Side-chain changes in a minibinder against a transglycosylase SLT domain-containing protein

The target, from a Micromonosporaceae transglycosylase SLT domain-containing protein: MPPPPPKPAPSGCQPTYSGTQASRAQVKSALADAAARTYWPTSAPDIRIPLNLVKATAWQESGWQSNIVACDGGIGLMQVMPGTADWMNQRFGQSYDVRDYRDNAYLGGTYLAWLTKYIGDMYFDADYRLDADLCSAELDSCLLNAVIAAYNYGHHAVAREGEPLTVPNPGYVRNVRALMTECVCLDY

The starting minibinder, 86 residues long: MKELKDFTPRQRELIYDALEREAIKIEKAYAKRGESISAAQLYRMVLAEYPDYEEFVIVAFMLIFGNDPEFRAILREYERRRRRRR

Every complex described here was modeled, and every binding outcome is a prediction drawn from those models, with nothing measured.

The binder met the target with two helices. On its first helix, Glu13 lay against a target loop carrying Trp40, Thr42 and Ser43, while Tyr16 and Glu20 met the target's Arg91. Binder residues Asp17 and Arg21 paired with the target's Lys117 and Asp121, and Glu27 and Lys28 reached another target loop at Glu161. The binder's third helix set Val59, Met62, Leu63 and Ile64 against a helical target surface that included Trp87, Trp114 and Tyr118. Each change was made to the working design, meaning the best one so far, and judged against it.

The first change, Glu13→Trp, was predicted to diminish binding sharply. The glutamate had rested against the target's Trp40 and hydrogen bonded to the side chains and backbone of target Thr42 and Ser43. With tryptophan, the binder could not be placed reliably. A bulky indole probably could not replace a carboxylate as a hydrogen bond acceptor.

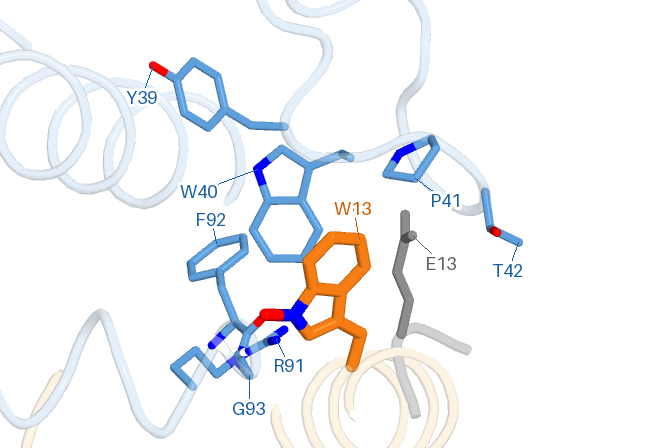
Glu13→Trp near target Trp40, Thr42 and Arg91, with the old side chain in gray, the new one in orange and target residues in blue. These views use one predicted model apiece and draw its polar contacts as dashes; the discussion ignores those that don't recur across predictions.

Glu13→Gly was strongly disfavored by the calculation, and gave no dependable complex either. Glycine adds no bulk, which suggested that losing the glutamate's hydrogen bonds was costly in itself. Its flexibility may also have loosened the helix.

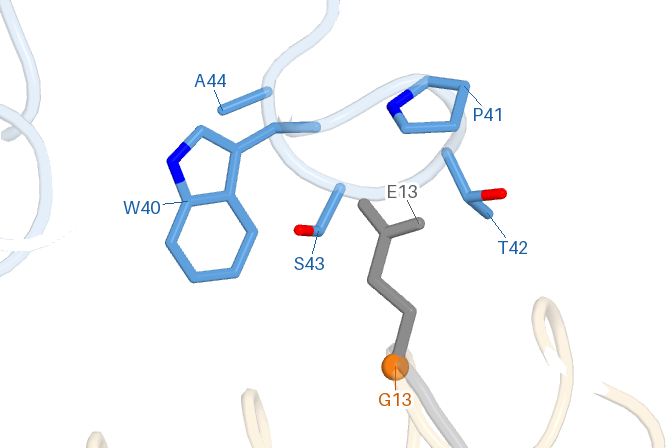
Glu13→Gly, overlaid on the earlier pose, beside target Trp40, Thr42 and Ser43.

One turn along the helix, Asp17→Leu was predicted to be very damaging. The aspartate had touched the target's Ser43 and formed a salt bridge with its Lys117, despite the negative target Asp121 nearby. The leucine design had no trustworthy pose. The salt bridge probably mattered more than any repulsion the change relieved.

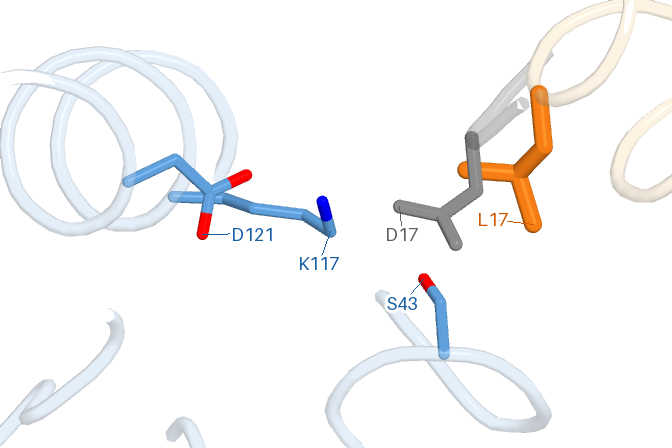
Asp17→Leu with target Ser43, Lys117 and Asp121.

The calculation heavily disfavored Tyr16→Glu. Tyrosine had lain against the target's Arg91, and although glutamate can pair with arginine, no convincing complex emerged. An aromatic ring offers arginine a broad, flat surface, which an opposite charge apparently could not replace here.

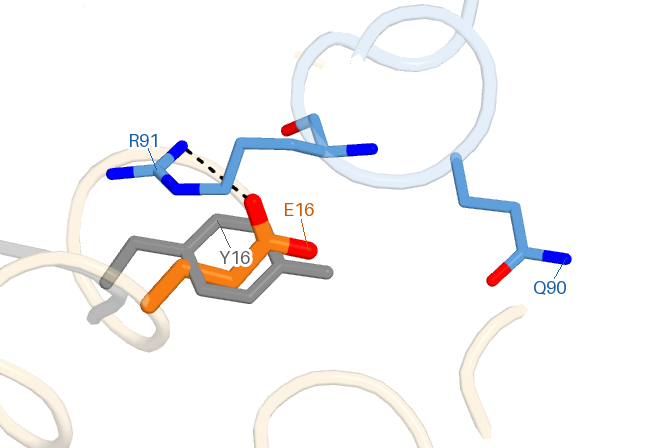
Tyr16→Glu beside target Gln90 and Arg91.

Glu13→Lys was predicted to diminish binding greatly, and the binder's placement became uncertain. Lysine reverses the charge and donates hydrogen bonds, so it was probably a poor partner for the groups on target Thr42 and Ser43 that had held the glutamate.

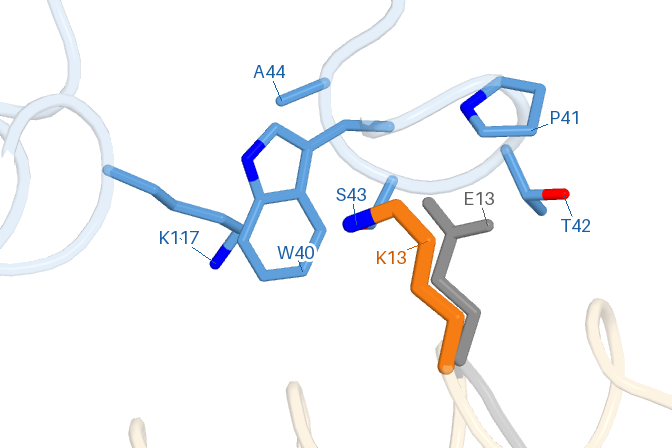
Glu13→Lys, overlaid on the earlier pose, near target Thr42, Ser43 and Lys117.

Glu20→Asp was predicted to be severely damaging. Glu20 had formed a salt bridge with the target's Arg91, and the new design yielded no reliable arrangement. Aspartate keeps the charge but is one carbon shorter, so the pairing likely depended on reach.

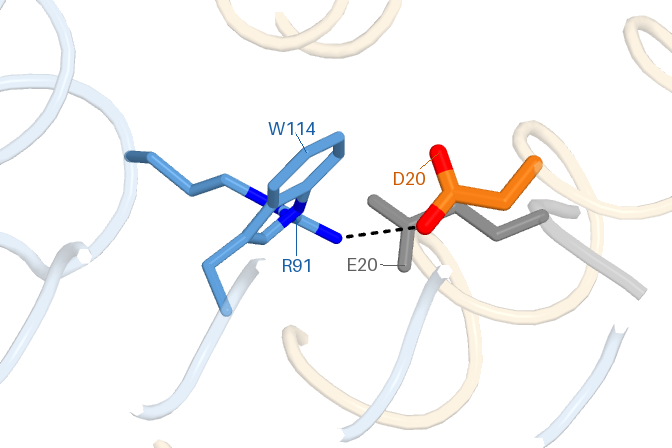
Glu20→Asp with target Arg91 and Trp114.

Ser36→Arg, in a binder loop, was predicted to boost binding. The serine had made no lasting contact with the target, whereas the arginine lay against the target's Arg160. Arginines can stack despite their shared charge, and the added contact may have outweighed the repulsion, though the contacts did not fully explain the gain. This became the working design.

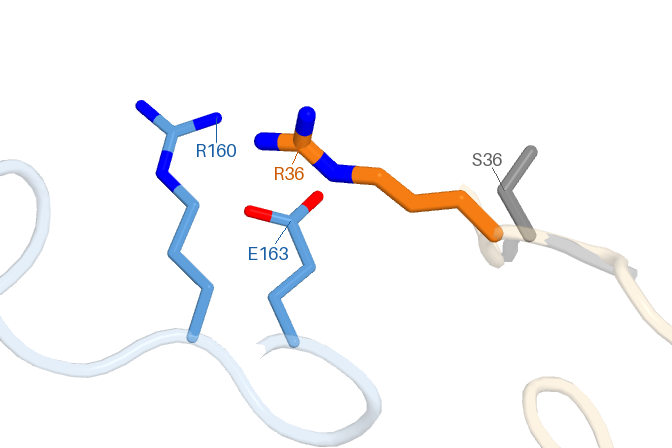
Ser36→Arg near target Arg160 and Glu163.

With Arg36 in place, Glu20→Arg was strongly disfavored by the calculation. It put a positive charge where the target's Arg91 had had a negative partner, and the pose was unresolved. As with aspartate, losing a well-placed salt bridge was the likely cause.

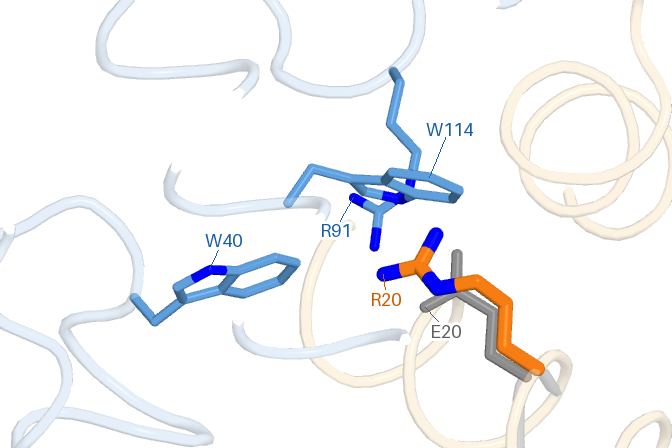
Glu20→Arg, overlaid on the earlier pose, with target Trp40, Arg91 and Trp114.

Tyr16→Pro was predicted to be highly damaging and produced no credible complex. Proline removed the ring that had met the target's Arg91 and, lacking a backbone amide hydrogen, may also have distorted the first helix.

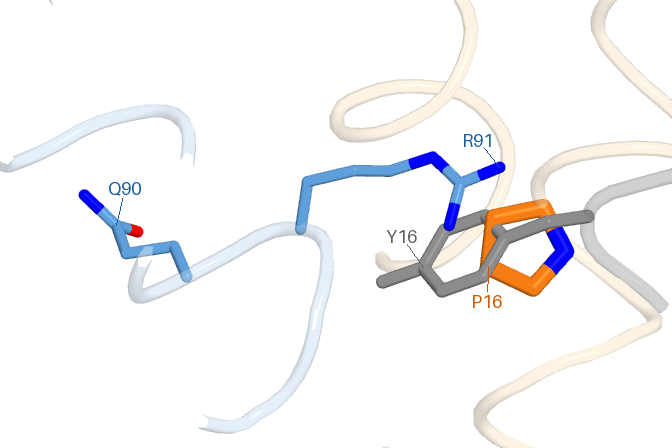
Tyr16→Pro, overlaid on the earlier pose, beside target Gln90 and Arg91.

The calculation strongly disfavored Glu13→Leu, leaving the binder without a settled position. Leucine suits a helix and is close to glutamate in size, so the result pointed to the missing hydrogen bonds with target Thr42 and Ser43.

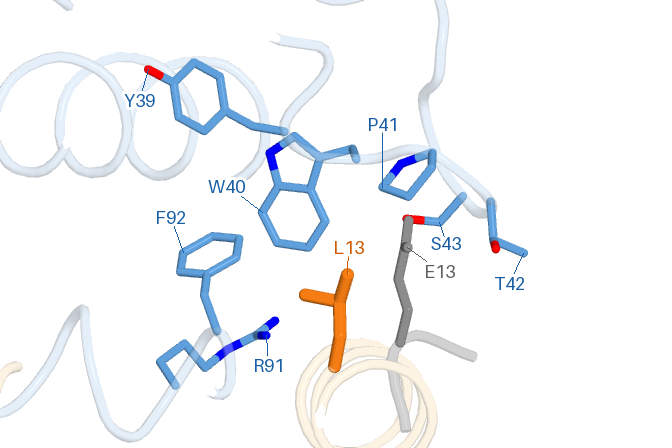
Glu13→Leu near target Trp40, Thr42 and Ser43.

On the third helix, Leu63→Glu was predicted to diminish binding steeply. Leucine had nestled among the target's Trp87, Met88, Arg91 and Trp114, and the glutamate design could not be positioned with confidence. Burying a charge among mostly nonpolar side chains was probably too costly, even with an arginine nearby.

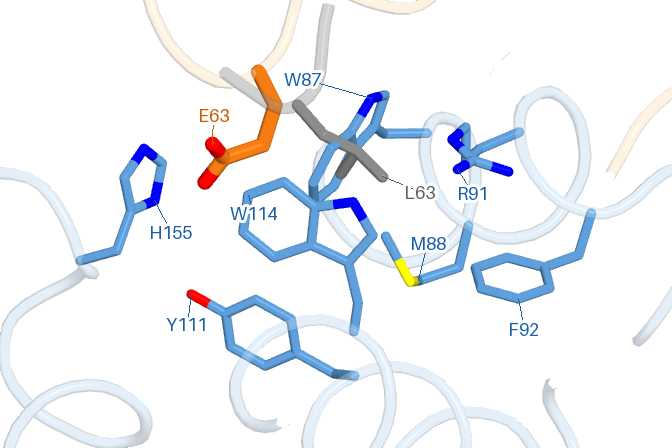
Leu63→Glu among target Trp87, Met88, Arg91 and Trp114.

Tyr16→Asn was predicted to be very damaging, with no dependable pose to inspect. A short polar amide presumably could not cover the target's Arg91 as the ring had, and asparagine is also a weak helix former.

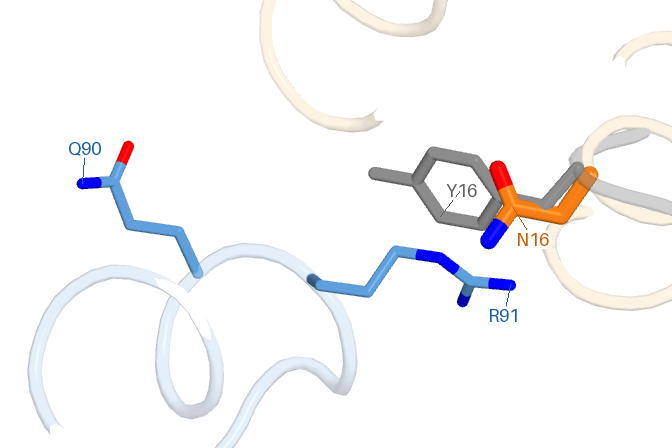
Tyr16→Asn, overlaid on the earlier pose, with target Gln90 and Arg91.

Glu27→Ser, on the first helix, was favored by the calculation. Both side chains touched the target's Glu161, but serine did so without a negative charge, which may have eased repulsion. Other contacts shifted too. Binder Ala31 met target Gly162, and the backbone of binder Leu63 gained a hydrogen bond to target His155, while binder Lys28 and Arg36 stopped resting against target Glu161 and Arg160, respectively. Ser27 joined Arg36 in the working design.

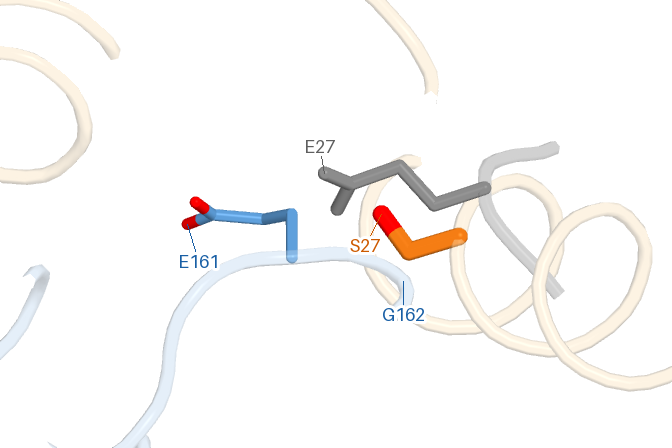
Glu27→Ser beside target Glu161 and Gly162.

Leu63→Val was predicted to be tolerated, leaving binding about the same. On the target, valine still touched Arg91 and Trp114 and traded Trp87 for Met88, but the hydrogen bond to His155 disappeared. Binder Met62 also lost contact with target Gln90. The pocket seemed to accept a smaller nonpolar side chain, but with no gain, leucine stayed.

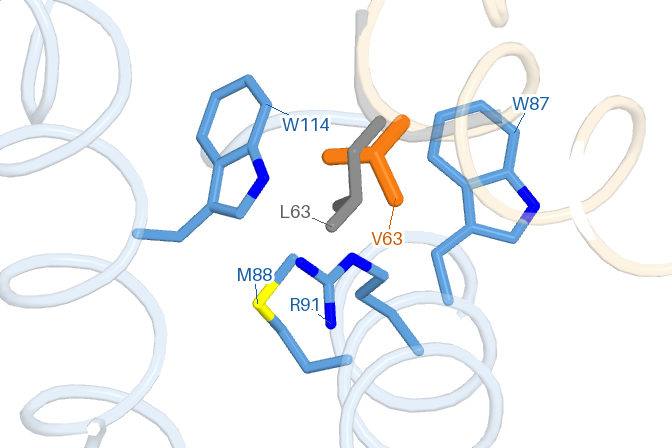
Leu63→Val among target Trp87, Met88, Arg91 and Trp114.

Ala31→Leu, on the first helix, made little difference to predicted binding. Alanine had touched the target's Gly162, and leucine also reached its Glu163 and Pro164, while binder Leu63 lost its hydrogen bond to target His155. The gain and loss may have canceled out, and the working design kept alanine.

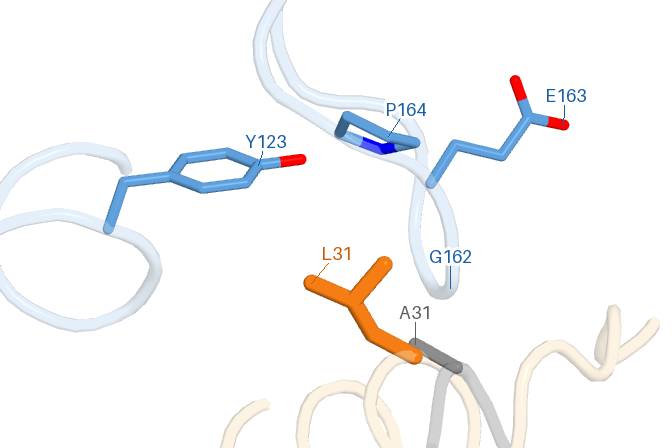
Ala31→Leu near target Gly162, Glu163 and Pro164.

Glu13→Ile was heavily disfavored by the calculation, and the complex was again poorly defined. Like leucine, isoleucine has no side-chain group to hydrogen bond with target Thr42 and Ser43. Every replacement tried here lacked the carboxylate, the simplest explanation for their shared outcome.

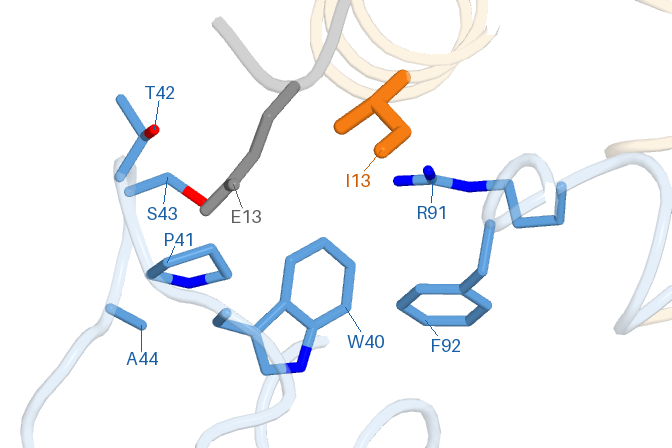
Glu13→Ile with target Trp40, Thr42 and Ser43.

Tyr16→Ala was predicted to diminish binding, though less severely than the earlier replacements there. The binder still found a pose, but alanine only grazed the target's Arg91. This suggested that losing the ring carried a cost of its own, to which polar or helix-breaking residues added.

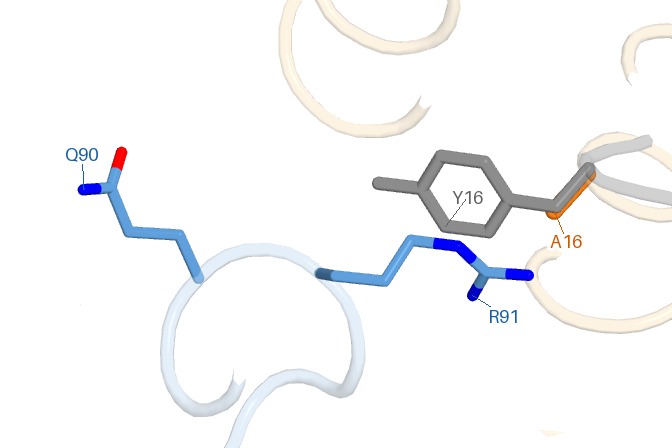
Tyr16→Ala beside target Gln90 and Arg91.

Tyr16→Lys was predicted to be severely damaging, and no reliable placement was found. Besides removing the ring, it would have put a positive charge near the target's Arg91, perhaps explaining why it fared worse than alanine.

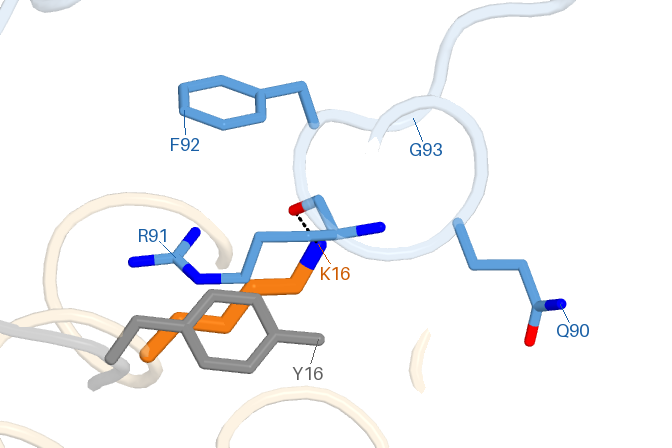
Tyr16→Lys near target Gln90, Arg91 and Phe92.

The best design overall carried Ser36→Arg + Glu27→Ser. It was predicted to bind better than the start, and its interface was modeled with confidence.

Its sequence: MKELKDFTPRQRELIYDALEREAIKISKAYAKRGERISAAQLYRMVLAEYPDYEEFVIVAFMLIFGNDPEFRAILREYERRRRRRR

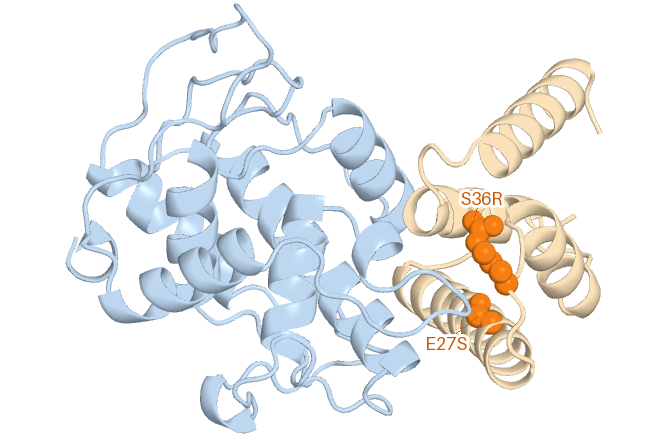
The whole final complex, with the target in pale blue, the binder in pale orange and the changed side chains, Ser27 and Arg36, as orange spheres.

Against this target, the predictions favored a closely matched polar face on the binder's first helix. That meant Glu13 to hydrogen bond with target Thr42 and Ser43, Asp17 to pair with target Lys117, and both the ring of Tyr16 and the full reach of Glu20 to hold target Arg91. On the third helix, they favored a nonpolar residue at position 63, either leucine or valine, against the patch around target Trp114.

The room for improvement lay beside the target loop from Arg160 to Glu163. There the predictions favored a small, neutral serine at binder position 27 and an arginine at 36, which in the final model formed a salt bridge with target Glu163. Extra bulk at binder position 31 brought no benefit. They disfavored removing the binder's acids at 13 and 17, shortening or reversing the one at 20, replacing the ring at 16 with a small, polar, charged or helix-breaking residue, and burying a negative charge at 63.